# Designing a nanobody against a Paludibaculum DUF1499 protein

The target is a DUF1499 domain-containing protein from Paludibaculum, possibly just one domain of it. The site spans helical and loop residues near the middle of the chain, plus a separate loop position earlier in the sequence.

Target sequence: MLCPALLLLAALPAKPAGHCDSNPETAWCQAKTIFICARSGFMREAELERAIIQKPEFAKTGLVITRTQKDADLVLEVRRKPFTSQFTISVIDRRRQLLLGSDRSNSIGGHIEPKLANDFVRMLRANR

Starting nanobody, the binder: EVQLVESGGGLVQAGGSLRLSCVASGISLDSFAMAWYRQPPGNERDWVATIQNGIPVYADSVKGRFTVSRDNAKNTLYLQMNSLEPEDTATYYCWDRRTRIWGQGTLVTVSS

Predicted starting complex, target first:
């Protein structure tokens, strides 16, 4: 299943330092919903969702995975670099169309879904 | 309006078991992303467990002893607590992650 392409605006990297107690107004801290958007047939979207839900760091956040992108506060987008084992995971503020964070992993040495879930959780821990 | 009502708390000896219930009204449980939190006396609320899309996740301190489940027909979330220890003494709250509504809490006291 293919996700609709998102038009990304050039964004300043605004990764707040610390917890939502000191920076409660950020998109990371205000978000209630997230939509998972896998743009690669080489990754199983349901397994990524499962891997994320099972992380205590996600379970603590109060984020709810939504089935409708238009209602989501955040979009978690996964893309594979063609003809490689490299995947990019990005967190996007849907309403502002701004990149909030990204990371890369590859599928060498195991399944990609747990690695991408770890990348996402690292971003949550750094920014919520 | 959404309401959450916890029940099933009480006094229990260490090693004992309790089952807490959280009855939801005003929202369908089939779309719930729900959590249990607890607040020990004089301390901050601590996360205990979450269930979303049928998948439960537990804090390390309760894993293997506590089980979260739900009954959609009764619109009820359960927390089965086994092998209770005095450190589990707290007021237990259920929380709806979508509406961010808290229940009023149910006190669990575990004596040695």
């Amino acid at each position: 299943m293919l996700c609709p392409a998102l038009l990304l605006l050039a964004a300043l990297p605004a990764k707040p330092a610390g917890h939502c107690d000191s920076n409660p107004e950020t998109a990371w801290c205000q978000a209630k919903t997230i939509f998972i958007c896998a743009r690669s047939g080489f990754m199983r979207e349901a397994e990524l969702e499962r891997a994320i839900i099972q992380k205590p760091e996600f379970a603590k956040t109060g984020l709810v995975i939504t089935r409708t992108q238009k209602d989501a506060d955040l979009v978690l987008e996964v893309r594979r670099k063609p003809f490689t084992s490299q995947f990019t995971i990005s967190v996007i503020d849907r309403r502002r169309q701004l990149l909030l964070g990204s990371d890369r992993s590859n599928s060498i040495g195991g399944h990609i879904e747990p690695k991408l879930a770890n990348d996402f959780v690292r971003m949550l821990r750094a920014n919520r | 309006e959404v309401q959450l009502v916890e029940s099933g708390g009480g006094l229990v000896q260490a090693g004992g078991s309790l089952r807490l219930s959280c009855v939801a009204s005003g929202i369908s449980l089939d779309s719930f992303a729900m959590a249990w939190y607890r607040q020990p006396p004089g301390n901050e609320r601590d996360w205990v467990a979450t269930i979303q899309n049928g998948i439960p996740v537990y804090a390390d301190s309760v894993k293997g002893r506590f089980t979260v489940s739900r009954d959609n027909a009764k619109n009820t979330l359960y927390l089965q607590m086994n092998s209770l220890e005095p450190e589990d003494t707290a007021t237990y709250y259920c929380w709806d992650r979508r509406t961010r509504i808290w229940g009023q809490g149910t006190l669990v006291t575990v004596s040695s």

Numbering is sequential along each chain and follows no antibody scheme. All structures and binding outcomes here are computed, and none has been checked by experiment.

## Step 1: V57I + R98W

Binder Val57 is in CDR2 and Arg98 in CDR3. The starting design cannot be placed reliably on the target, so neither has known contacts. The predicted verdict is detrimental. Larger hydrophobic side chains leave the placement uncertain.

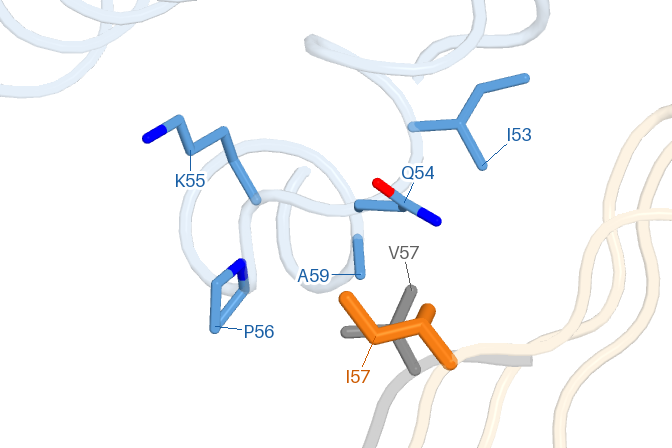
V57I near target Gln54, Pro56 and Ala59, with the old side chain gray, the new one orange and the target blue. In every panel, a dashed line is a polar contact in that particular model; the text counts only contacts that most of the models share.

## Step 2: I55L + R100N

Binder Ile55 (CDR2) becomes its isomer and Arg100 (CDR3) loses its charge; neither has an established partner. The pair is predicted to reduce affinity. No dependable pose emerges to explain why.

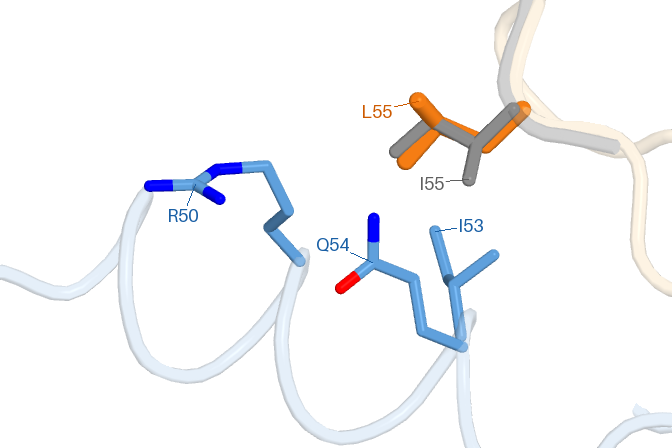
I55L near target Arg50, Ile53 and Gln54.

## Step 3: A33V + R97Y + R98G + R100P

These edits enlarge binder Ala33 in CDR1 and remove three CDR3 arginines, all without known contacts. The result is weaker predicted binding. Shedding positive charge this way does not settle the pose.

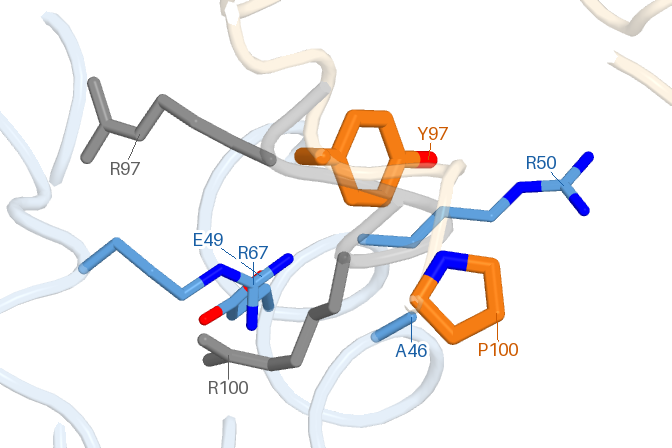
R97Y and R100P near target Glu49, Arg50 and Arg67.

## Step 4: T50L + Q52A + R97Y + R100D

Binder Thr50 and Gln52, also unplaced, lose their polar groups in CDR2, while CDR3 gains an aromatic and an acid. I'd call this a predicted loser. The variant's position remains doubtful.

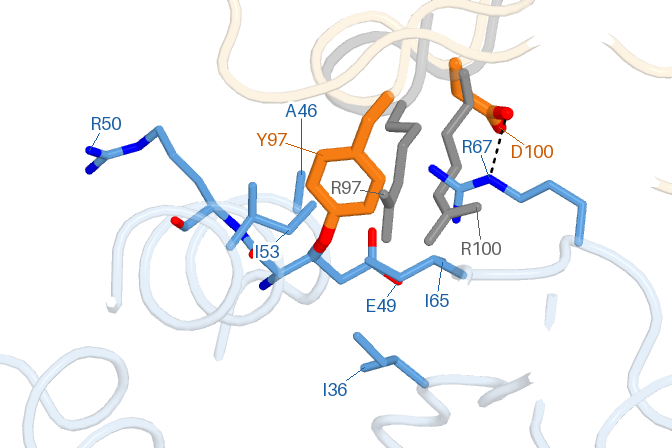
R97Y and R100D near target Glu49, Arg50, Ile53 and Arg67.

## Step 5: N53I + V57F + R97Q + R100D

The binder's CDR2 becomes more hydrophobic and its CDR3 less positive, again at residues with no assigned partners. The modelled hold loosens, with no trustworthy contacts to interpret.

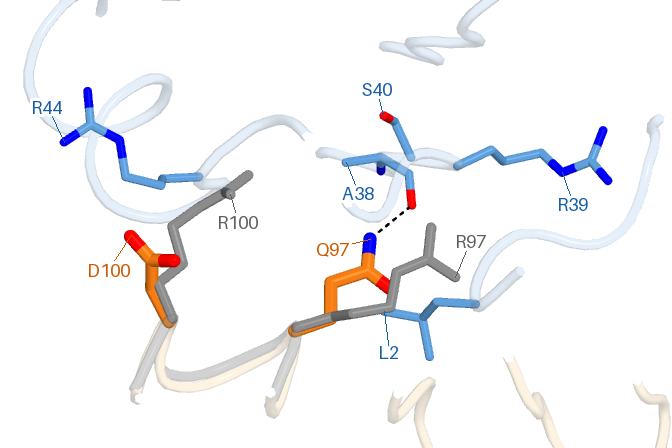
R97Q and R100D near target Arg39, Ser40 and Arg44.

## Step 6: V57Y

Binder Val57, its contacts still unknown, becomes a large aromatic. The computed verdict is detrimental, and the pose stays unresolved.

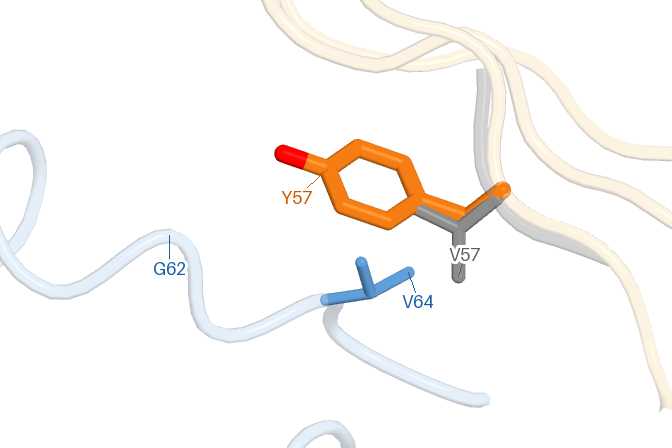
V57Y near target Gly62 and Val64.

## Step 7: I55G

Binder Ile55, with no known partner, loses its side chain. The edit is predicted to reduce affinity. Glycine usually makes a loop more flexible, but no reliable structure shows whether that matters here.

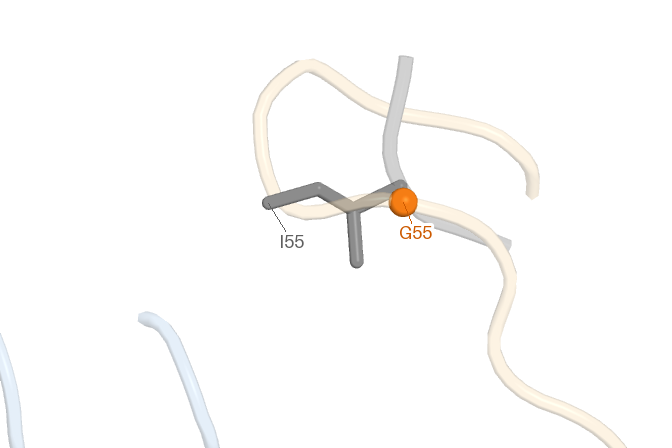
I55G, with no target residue near enough to draw.

## Step 8: T50V + Q52N + V57P + R98I

Three edits reshape the binder's CDR2 and another makes CDR3 more hydrophobic, all at unplaced residues. Predicted binding is weaker. The pose is still uncertain, and the starting design remains the running best.

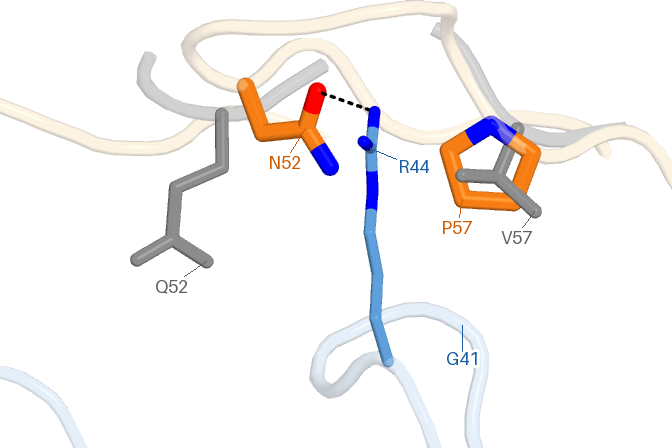
V57P and Q52N near target Gly41 and Arg44.

## Step 9: F32L

Binder Phe32 in CDR1, with no known contacts, trades its ring for a smaller aliphatic side chain. I'd call this a predicted winner by a wide margin, and it becomes the running best.

The binder now has a credible pose, yet Leu32 makes no consistent target contact. The benefit may be indirect, perhaps through the arrangement of the binding loops.

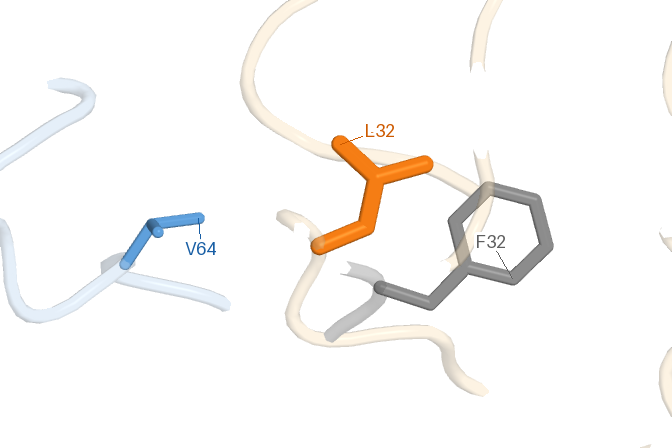
F32L near target Val64.

## Step 10: T50V + N53V + I55V + R98W

On the running best, binder Thr50 packs against target Ala59 and hydrogen-bonds to its backbone. Binder Asn53 hydrogen-bonds to target Glu49 and, like binder Ile55, touches target Ile53. Binder Arg98 rests on target Val64 and bonds through its own backbone to target Lys32.

The modelled hold loosens greatly, and the reliable pose is lost. Valine cannot make the side-chain hydrogen bonds of threonine or asparagine, which may contribute, though no edit is isolated.

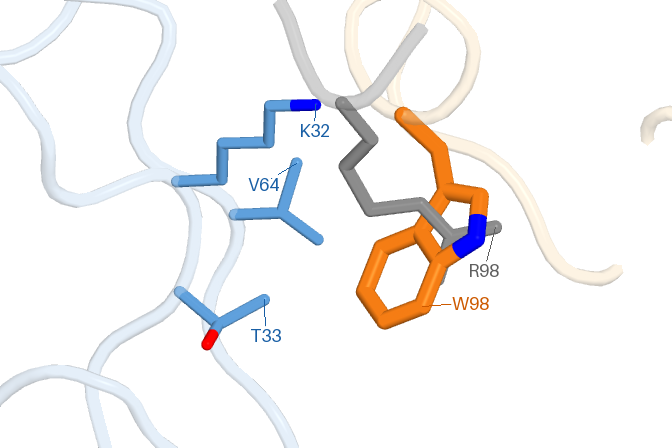
R98W near target Lys32, Thr33 and Val64.

## Step 11: L32I + Q52I + N53Q + V57F

Binder Leu32 has no steady partner, Gln52 hydrogen-bonds to the backbone of target Leu63 and Ile65, and Asn53 meets target Glu49 and Ile53. Binder Val57 lies against target Gln54, Pro56 and Ala59.

The predicted verdict is strongly detrimental. The placement becomes uncertain again. Losing the Gln52 amide is one plausible cause among these edits.

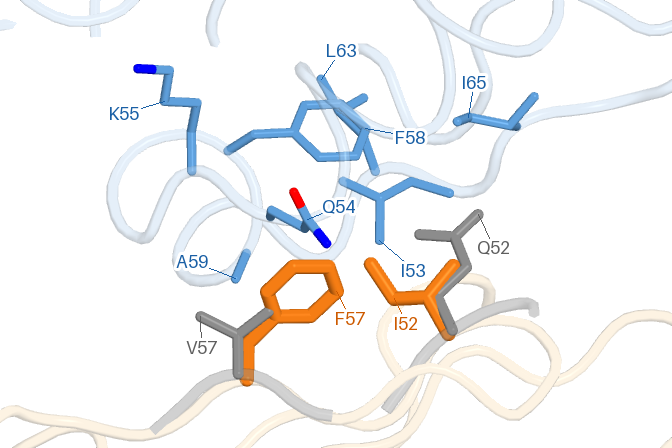
V57F and Q52I near target Gln54, Ala59, Leu63 and Ile65.

## Step 12: N53L

Binder Asn53 hydrogen-bonds to target Glu49 and touches target Ile53. Replacing it with leucine is predicted to reduce affinity sharply.

Leucine keeps the Ile53 contact but cannot bond to the acid. Binder Tyr37 also loses its bond to the backbone of target Lys60, and binder Arg97 its bonds to target Cys29 and Ala31. New packing by binder Ile55 and Trp95 apparently does not compensate.

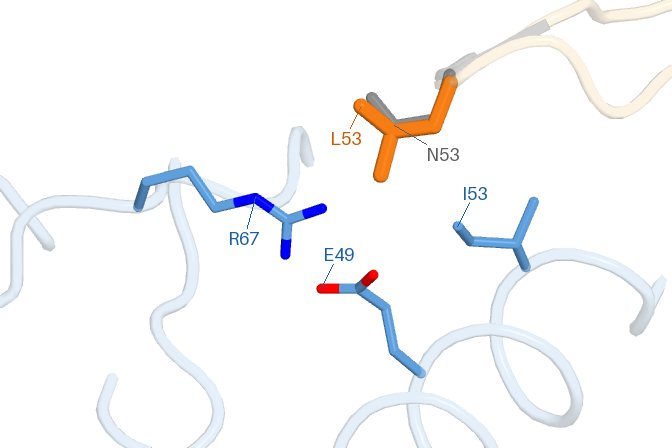
N53L near target Glu49, Ile53 and Arg67.

## Step 13: N53L + R97M

The same Asn53 edit is paired with one at binder Arg97. That arginine bonds to the backbone of target Cys29, Ala31 and Thr61 and touches target Lys32 and Gly62, but sits near the like charge of target Arg128.

The result is much tighter predicted binding, and both edits join the running best. Binder Met97 packs against target Gly62 and Val64, and binder Leu53 against target Glu49 and Ile53. Binder Ala33, Trp95 and Arg100 gain contacts on the same Gly62–Val64 loop, though some hydrogen bonds elsewhere disappear.

Since N53L alone fares poorly, R97M makes the difference in this background. It probably relieves charge repulsion while fitting the loop's nonpolar surface.

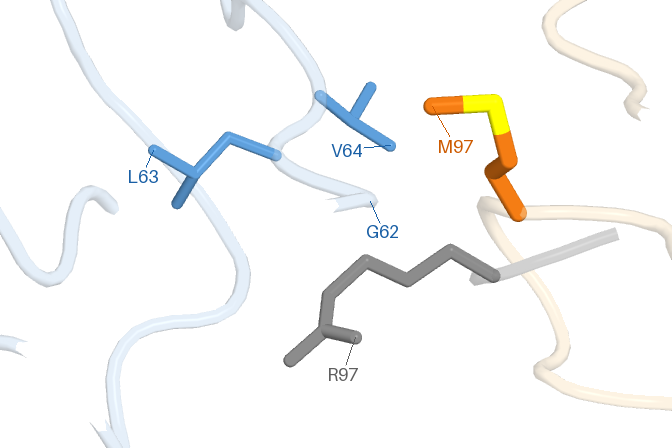
R97M near target Gly62, Leu63 and Val64.

## Step 14: L53A + R98Y

Binder Leu53 lies against target Glu49 and Ile53, and binder Arg98 against target Val64. I'd call the pair a predicted loser. Ala53 only grazes target Ile53, and Tyr98 hardly reaches target Val64. Thinner packing at either position could be responsible.

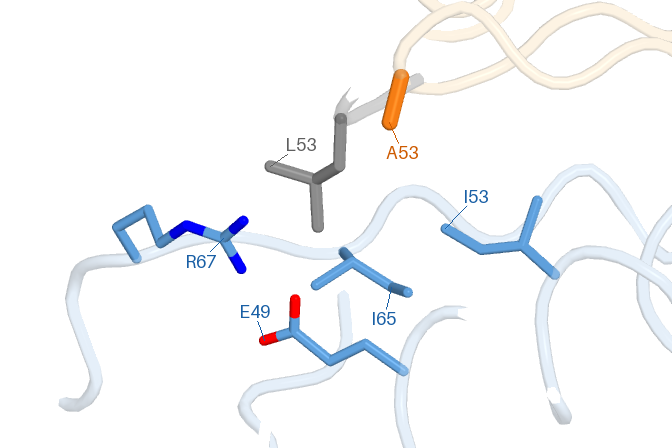
L53A near target Glu49, Ile53, Ile65 and Arg67.

## Step 15: L29V + A33P + L53R + T99R

Binder Leu29 (CDR1) and Thr99 (CDR3) have no lasting contacts. Binder Ala33 touches target Val64, and Leu53 touches target Glu49 and Ile53. The modelled hold tightens, and all four edits are carried forward.

Binder Arg53 forms a salt bridge with target Glu49, packs against target Ile53 and Ile65, and hydrogen-bonds to the Ile65 backbone. Binder Pro33 keeps the Val64 contact, Arg98 loses it, and Val29 and Arg99 have no steady partners. Arginine's long stem and charged tip suit this mixed patch and may explain the gain, but L53R is not tested alone.

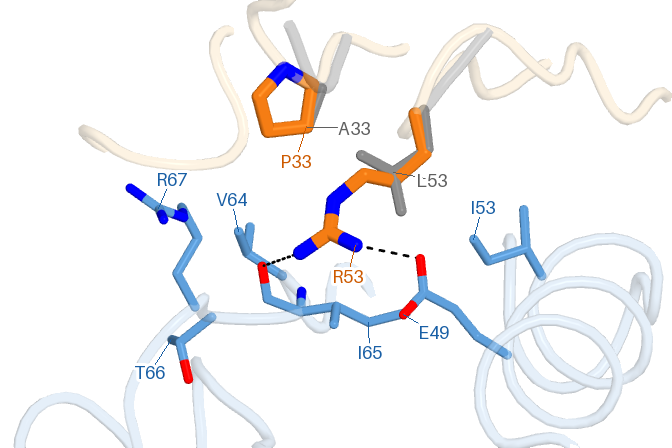
L53R and A33P near target Glu49, Ile53, Val64 and Ile65.

## Step 16: Q52Y + R100K

Binder Gln52 bonds to the backbone of target Leu63 and Ile65. Binder Arg100 bonds to the backbone of target Lys32 and Gly62 and packs against Lys32. The computed verdict is strongly detrimental.

Tyr52 keeps the Ile65 bond and touches target Ile53 and Phe58, but loses the Leu63 bond. Lys100 makes no consistent contact, and binder Trp47, Arg53 and Trp95 lose packing. Amide and guanidinium groups may bridge these backbone sites better, though the edits cannot be separated.

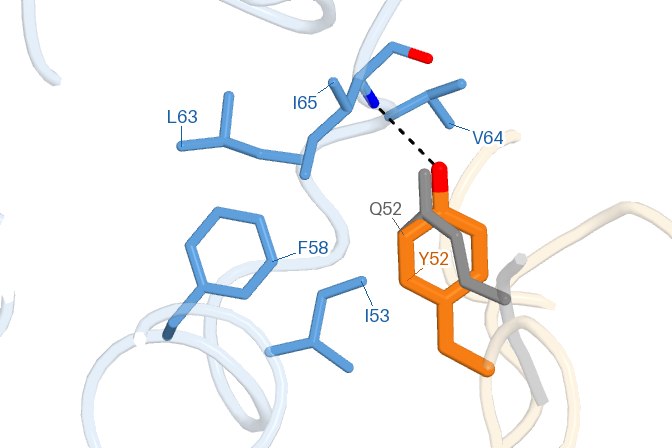
Q52Y near target Ile53, Phe58, Leu63 and Ile65.

## Step 17: M97Y

Binder Met97 rests on target Gly62 and Val64. Tyrosine here is predicted to reduce affinity greatly. It touches target Thr61 and Gly62 but misses Val64, and binder Trp47, Arg53 and Trp95 again lose contacts. The rigid ring seems to fit less well than a flexible chain.

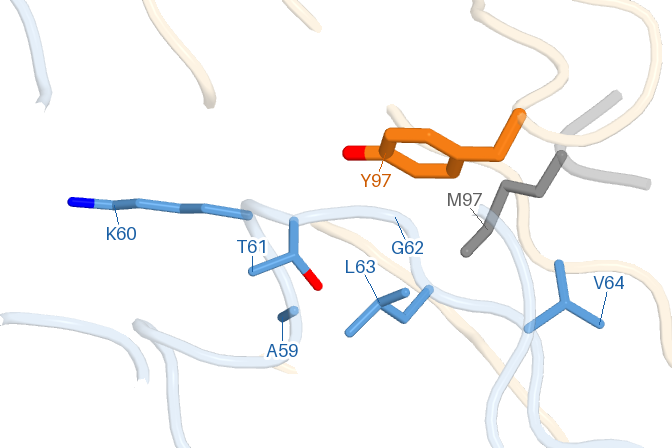
M97Y near target Thr61, Gly62 and Val64.

## Step 18: M97F

Binder Met97, on target Gly62 and Val64, now becomes a ring without a hydroxyl. Predicted binding is much weaker. Phe97 lies along target Lys60, Thr61 and Gly62, again missing Val64. Binder Trp95 loses target Gly62, and binder Arg100 loses target Lys32. Both aromatics fare poorly, which points to shape as the problem.

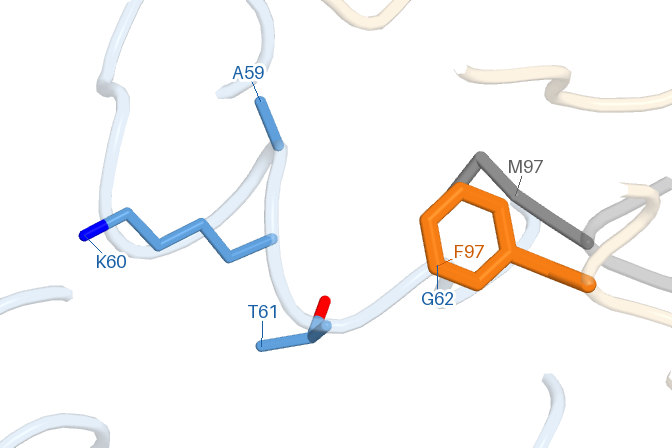
M97F near target Lys60, Thr61 and Gly62.

## What this target wants

The best design comes from step 15 and differs from the start by L29V + F32L + A33P + N53R + R97M + T99R. It is predicted to bind far better, with a confidently modelled interface.

Final sequence: EVQLVESGGGLVQAGGSLRLSCVASGISVDSLPMAWYRQPPGNERDWVATIQRGIPVYADSVKGRFTVSRDNAKNTLYLQMNSLEPEDTATYYCWDMRRRIWGQGTLVTVSS

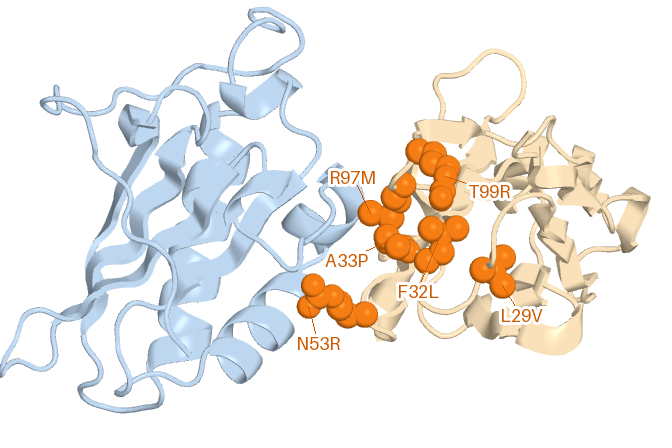
The final complex, with the target pale blue, the binder pale orange and changed side chains as orange spheres.

In CDR2, the predictions favor polar groups that reach exposed target backbone: Thr50 for target Ala59, and Gln52 for target Leu63 and Ile65. Binder position 53 appears to suit arginine, which pairs with target Glu49 while covering nonpolar surface. Binder Ile55, Val57 and framework Trp47 supply packing along the target from Ile53 to Lys60.

At the target's Gly62–Val64 loop, they favor flexible, uncharged Met97, flanked by binder Pro33 and Trp95. Binder Arg100 links that loop to target Lys32. Leucine is preferred to phenylalanine at binder position 32, despite making no steady contact.

The predictions argue against aromatics or the original arginine at binder position 97. With less certainty, because the edits come in groups, they also disfavor alanine at 53, lysine at 100, and replacing Thr50 or Gln52.